# Nanobody substitutions at the surface of a bacterial DUF5615 domain

The target is a bacterial DUF5615 domain-containing protein: MASFYANENFPLQVVEHLRALGHDVLTSHDAGQANQAIPDEEVLDYATNVGRIVVTLNRRDFILLHRRHPNHAGIVVCTVDADFSGQAQRVRDAVCAVEGMRSQLVRVNRPS

The starting binder is a nanobody: EVQLVESGGGLVQAGGSLRLSCVASGIDIEGRWLAWYRQPPGNERDWVATIGRRYTNYADSVKGRFTVSRDNAKNTLYLQMNSLEPEDTATYYCWDFKYLIWGQGTLVTVSS

Backbone model:
Amino acid sequence: MASFYANENFPLQVVEHLRALGHDVLTSHDAGQANQAIPDEEVLDYATNVGRIVVTLNRRDFILLHRRHPNHAGIVVCTVDADFSGQAQRVRDAVCAVEGMRSQLVRVNRPS
Amino acid sequence: EVQLVESGGGLVQAGGSLRLSCVASGIDIEGRWLAWYRQPPGNERDWVATIGRRYTNYADSVKGRFTVSRDNAKNTLYLQMNSLEPEDTATYYCWDFKYLIWGQGTLVTVSS
């Protein structure tokens, strides 16, 4: 079971499916961070401070942040995918495929 | 046991100033993500200010009048409130983003 932080604009339906798979997912609304215009660098700092894997659609910015600040609790970058249940399962599978997400960035793509 | 205890509330005339304190125990506030919220009488809790490791931000209604800060040696979060208006009347709460806990609140009443 992994703990996630879903940044603003990550689909709530995917969050709900991840929770149904048994994962602890904290959204920006749950954390009281919605509508505060928090820069992505600070989102990563927050998630690291609380020991949560960032799950995000903002691939480019978080890949760059991973390179600049590799000492984090984990990052999952996703492509946009209308298959919310399938995306949640692929996130779970990607996280389970590594032996711990500390300092790791994994990519979850929509299947072709 | 993790506790947040607010103090410093009271009755103040419009245009006046107050400094609220939130003393933390069971946790170290250095670098920690914390916030102030307030609940006006008969209303829901509203976000006031957030402080992270390198981040601060304020609700538009308090920008320029309120300042959030911390004193790591006293393990205390502060909210300096200047130019108080009757609309600032509320119970003020300290919030911890890691354990998702509230303090008990401190009442601020601003009279005209």

The site comprises a target loop (G32, Q33 and N35 to P39), helical residues D30, A31, E41, E42, D45, Y46, N49 and V50, and strand residue L26. Each chain is numbered sequentially, without an antibody numbering scheme, and residues belong to the binder unless assigned to the target. Every mutant is compared with the parent sequence, the best design at that point. All structures, and all gains, losses and neutral results, are computed rather than measured.

## Contacts across the three CDRs

R54Y/Y55N alters CDR2, where R54 forms salt bridges with target E41 and E42, and Y55 hydrogen-bonds to the target Q36 backbone and lies against target I38, P39 and E42. The calculation strongly disfavors this mutant and finds no reliable binding mode. Lost charge pairing, lost aromatic surface or both may be responsible.

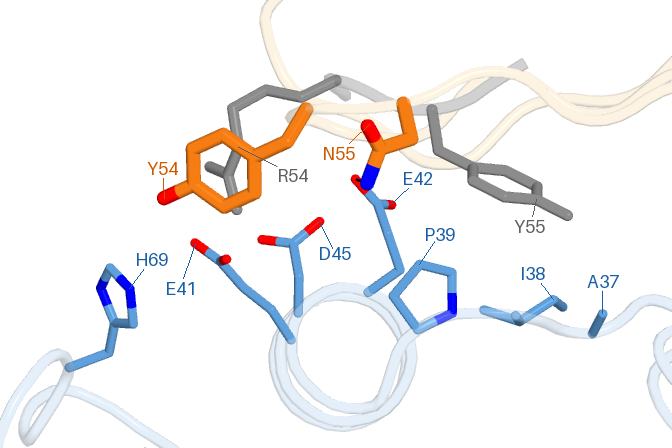
R54Y/Y55N near target I38, P39, E41, E42 and D45, with old side chains gray, new ones orange and target residues blue. The close-ups each come from a single predicted structure, whose polar contacts are dashed; the description keeps to bonds found in a majority of the models.

W95S replaces a CDR3 tryptophan that only grazes target D30 and A31. Predicted binding is greatly reduced, and the complex cannot be modelled with confidence. So light a contact hardly explains this; the ring may also support the binder's own structure.

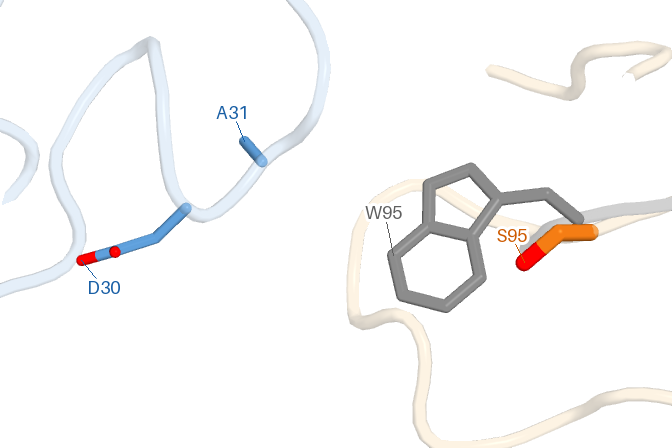
W95S, overlaid on the parent pose, near target D30 and A31.

In CDR1, W33D removes a ring that rests against target I38, E42, Y46 and N49 and hydrogen-bonds to target D45. The mutant is far inferior by the score, with no dependable pose. Aspartate probably fails both by covering little surface and by bringing negative charge to an acidic helix.

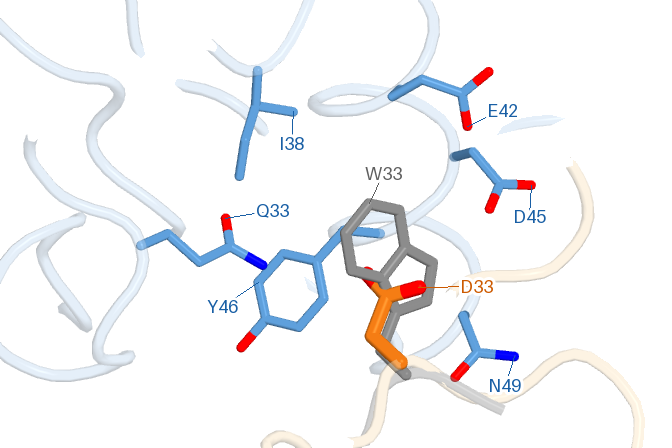
W33D, overlaid on the parent pose, near target I38, E42, D45 and Y46.

Y55N/K98R combines removal of the tyrosine on the target loop with replacement of a CDR3 lysine touching target V50. It is predicted to bind much more weakly, and its placement is uncertain. Y55N is common to two poor mutants, which casts suspicion on it without isolating its effect.

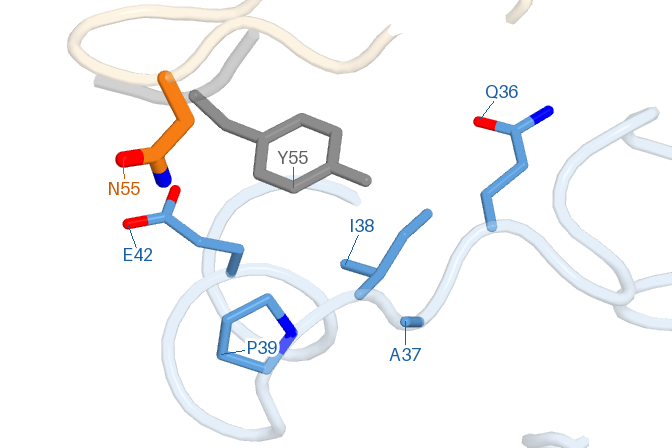
Y55N, overlaid on the parent pose, near target Q36 to P39 and E42.

G31T adds a side chain where CDR1 brushes target N49. Predicted binding is essentially unchanged. Threonine makes the same marginal contact, and the parent is kept.

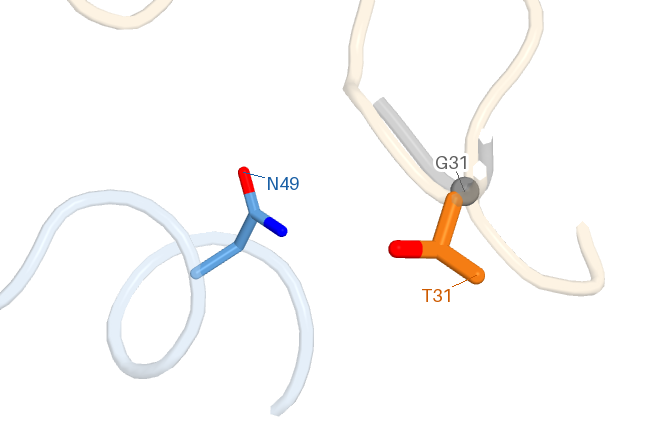
G31T beside target N49.

Y55W/K98I again changes the tyrosine on the target loop and the lysine against target V50. The calculation favors the pair, which becomes the parent sequence. W55 gives up the backbone hydrogen bond but spreads over target Q36, A37, I38, P39 and E42, while I98 retains the contact with target V50. A broader ring and a nonpolar partner for valine are both plausible contributors.

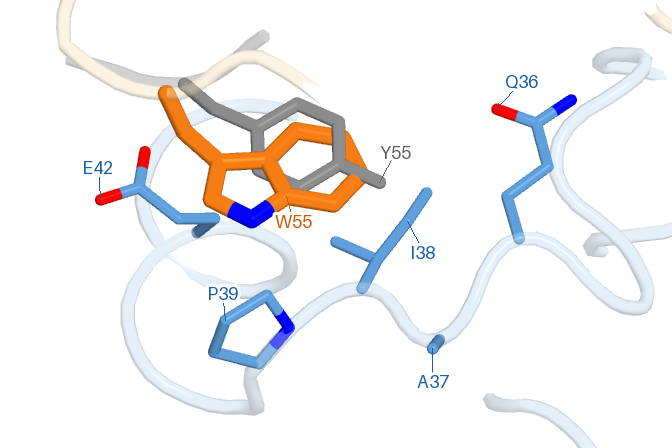
Y55W against target Q36 to P39 and E42.

## The acidic helix and the edge of the loop

R53K/R54H replaces two CDR2 arginines: R53 pairs with target D45, and R54 now with target E41, E42 and D45. The change is predicted to weaken binding. K53 and H54 reach the helix only marginally, and W33 loses its hydrogen bond to target D45. Lysine's shorter reach and histidine's mostly neutral state may explain the missing salt bridges.

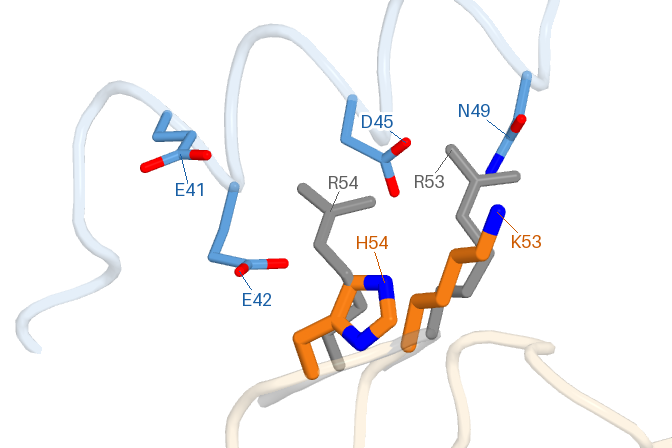
R53K/R54H facing target E41, E42 and D45.

W95Y changes a ring that, in this parent, hydrogen-bonds to the target A31 backbone. The calculation shows no clear preference, so W95 stays. Tyrosine preserves the bond and leans on target A31, suggesting that another aromatic donor can serve here.

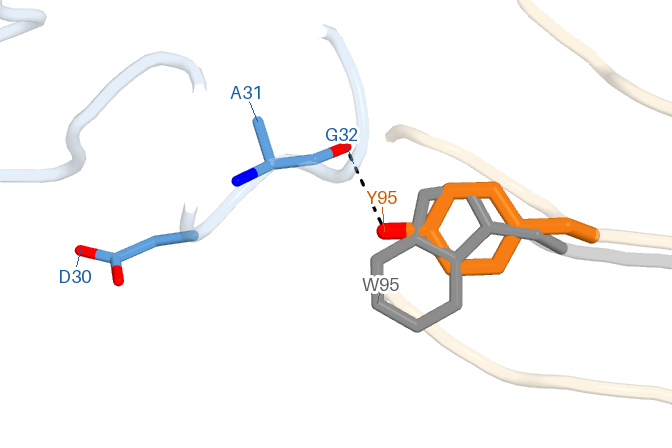
W95Y beside target D30, A31 and G32.

G52S introduces a hydroxyl at a CDR2 position with no persistent target contact. Predicted binding is greatly improved, and the substitution is carried forward. S52 hydrogen-bonds to target E42, although R53 and R54 both lose their salt bridges to target D45. A short, well-placed hydrogen bond may be worth more than those flexible ion pairs, and serine may also stiffen the loop.

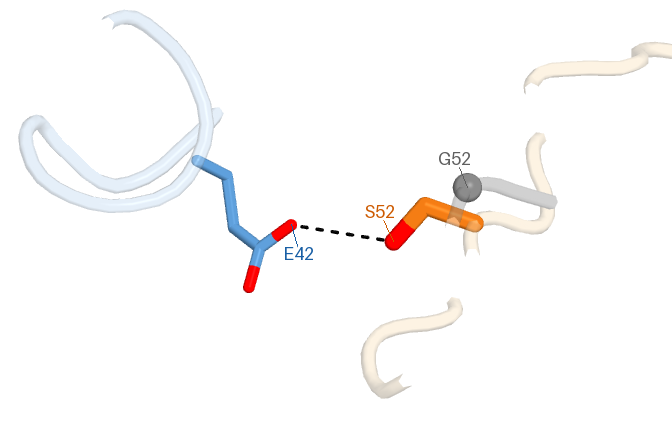
G52S beside target E42.

## CDR3 and its neighbors around target Y46

S52G/F97Y removes that serine and alters F97 in CDR3, which contacts target A31, G32, Q33 and Y46 and hydrogen-bonds to target Y46 through its backbone. The mutant is predicted to bind far more weakly. Y97 keeps these contacts and adds a hydrogen bond to target Q36, and R53 regains target D45. However, the S52 bond disappears, as do W47's bond to target Q36 and W95's packing against target A31. Reversing G52S could account for the decline, so tyrosine cannot be judged separately.

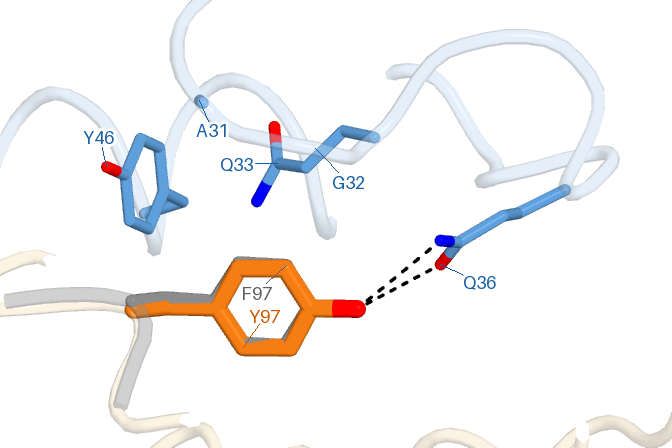
F97Y among target A31, G32, Q33, Q36 and Y46.

W95F/I98Q changes the tryptophan bonded to the target A31 backbone and the isoleucine against target V50. Predicted binding falls sharply. F95 has no side-chain donor and scarcely reaches target A31, while Q98 presents a polar group to the valine. Either could be costly.

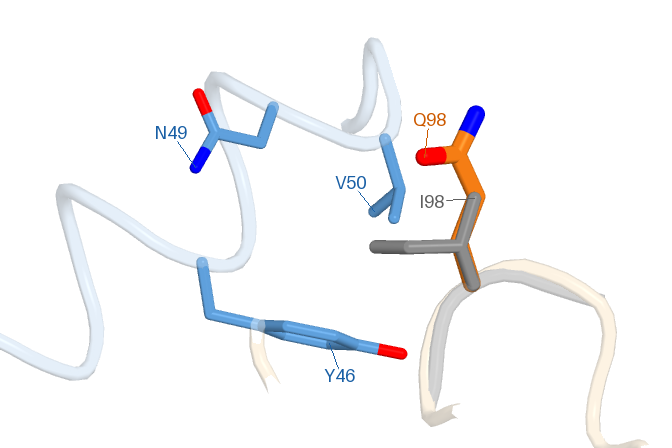
I98Q near target Y46, N49 and V50.

I29V shortens a CDR1 residue that makes no lasting contact with the target. The mutant and parent are about equal by the score. Valine also stays clear of the interface and is not adopted.

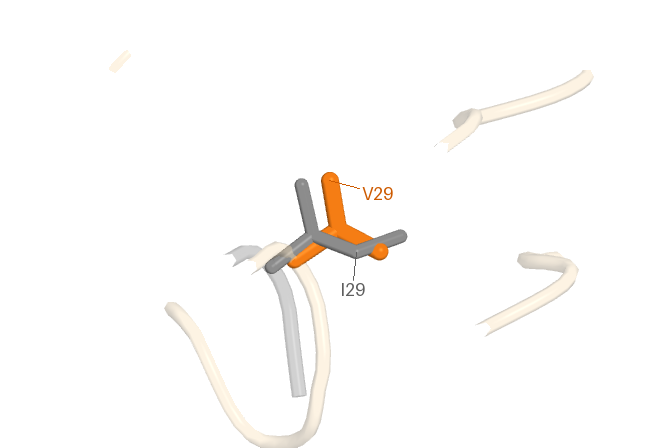
I29V, with no target residue near enough to draw.

S52G/F97L removes the hydroxyl bonded to target E42 and the ring spanning target A31 to Q33 and Y46. It is strongly disfavored by the calculation. L97 keeps only its contact with target Q33 and the backbone bond to target Y46. Both arginines recover target D45, which apparently does not offset the losses, though the two substitutions cannot be separated.

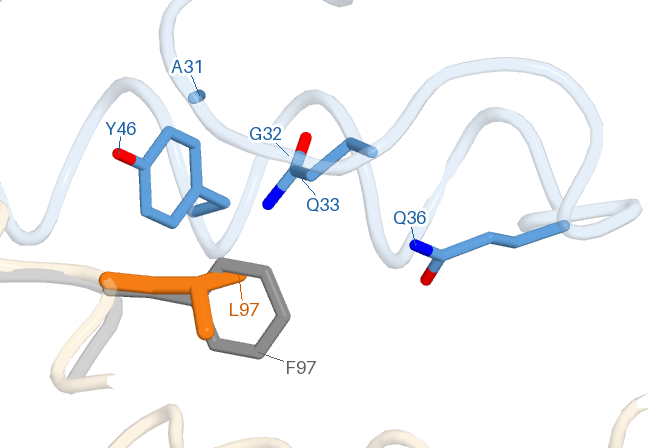
F97L among target A31, G32, Q33, Q36 and Y46.

D28T/F97P replaces the same phenylalanine along with a CDR1 aspartate that has no stable target contact. This pair is predicted to bind more tightly and becomes the parent. P97 contacts only target Y46, retaining the backbone bond, while W33 gains target Q33 and I98 gains target Y46. Proline may fix CDR3 in a useful shape. T28 stays off the interface, but removing a negative charge could also help against this acidic site.

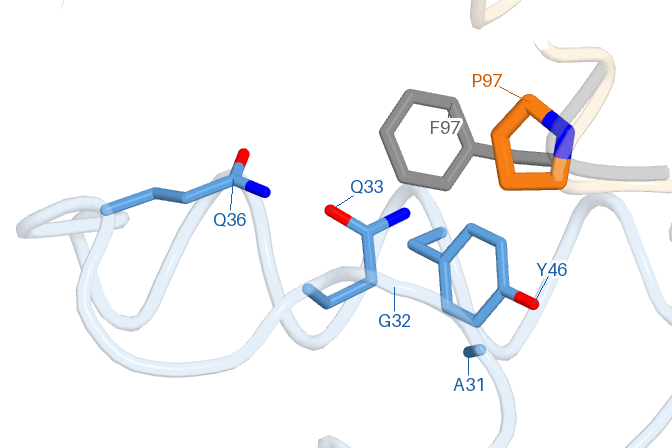
F97P near target A31, G32, Q33, Q36 and Y46.

## CDR2 and the base of CDR3

R54N/W95V removes the salt bridge to target E42 and the ring bonded to target A31. The mutant is markedly inferior by the score, and no trustworthy complex emerges. The result fits a need for charge at 54, bulk at 95 or both.

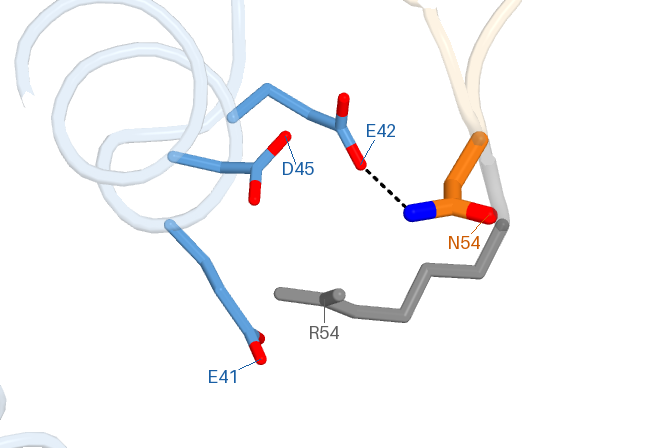
R54N facing target E41, E42 and D45.

S52G/W55Y restores two starting residues, replacing the serine bonded to target E42 and the tryptophan covering target Q36, I38, P39 and E42. Predicted binding is much reduced, with no well-defined pose. Since the starting design docks with both glycine and tyrosine, the later substitutions may depend on the remodelled CDR2.

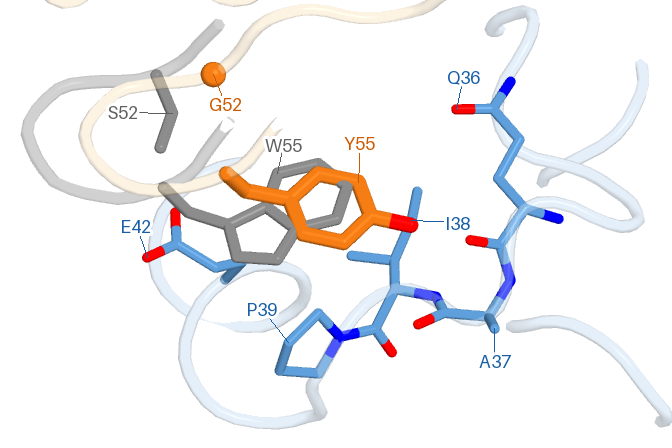
S52G/W55Y near target Q36 to P39 and E42.

N57G/L100I changes a CDR2 asparagine that hydrogen-bonds to the target Q36 backbone and a CDR3 leucine that skims target L26, D30 and A31. It is predicted to weaken binding and is not retained. G57 loses the bond, while I100 remains peripheral, near target D30, A31 and Y46. The missing bond is the simpler explanation, though it is not tested alone.

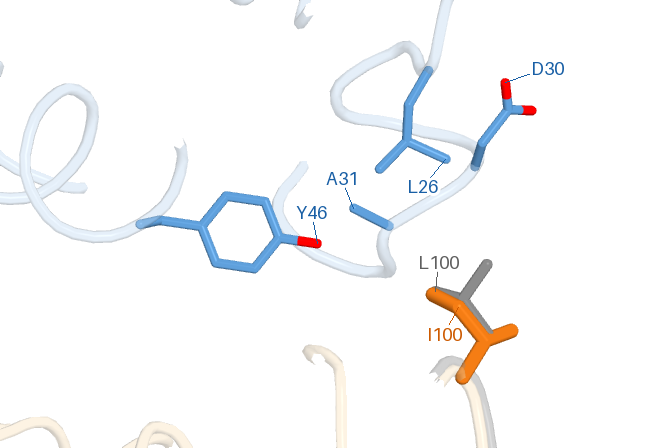
L100I near target L26, D30, A31 and Y46.

## The resulting interface

The best design carries D28T/G52S/Y55W/F97P/K98I. Its modelled interface is confident, and it is predicted to bind far more tightly than the starting nanobody: EVQLVESGGGLVQAGGSLRLSCVASGITIEGRWLAWYRQPPGNERDWVATISRRWTNYADSVKGRFTVSRDNAKNTLYLQMNSLEPEDTATYYCWDPIYLIWGQGTLVTVSS

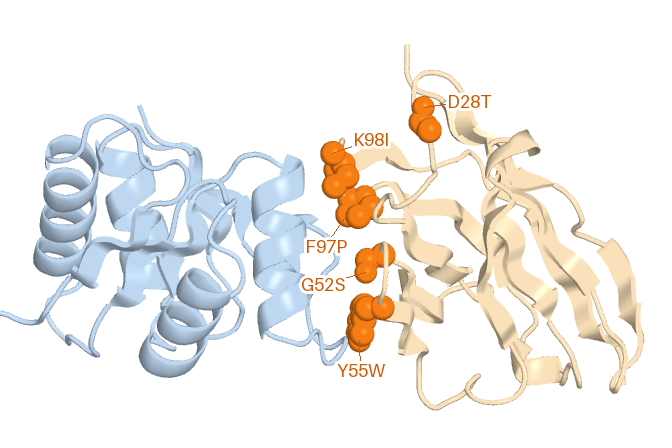
The final complex, with the target pale blue, the binder pale orange and side chains that differ from the start as orange spheres.

At the target's acidic helix, the predictions favor serine at 52 and arginine at 54, both engaging target E42, together with tryptophan at 33, which bonds to target D45 and covers target I38 and Y46. Over the target loop they favor a broad aromatic at 55. Target Q36 is held by N57 and by framework residues Y37, W47 and T50, of which the framework positions remain untested.

In CDR3, the calculations favor an aromatic hydrogen-bond donor at 95, tryptophan or tyrosine, for the target A31 backbone. Proline at 97 and isoleucine at 98 suit target Y46 and V50, although each entered with another substitution. Positions 29 and 31 tolerate the modest changes tried.

The clearest things to avoid, by prediction, are aspartate at 33, serine at 95 and glycine at 52. Mutants that replace R54, shrink residue 55 or remove the N57 side chain are also disfavored, with the caveat that each carries a second change.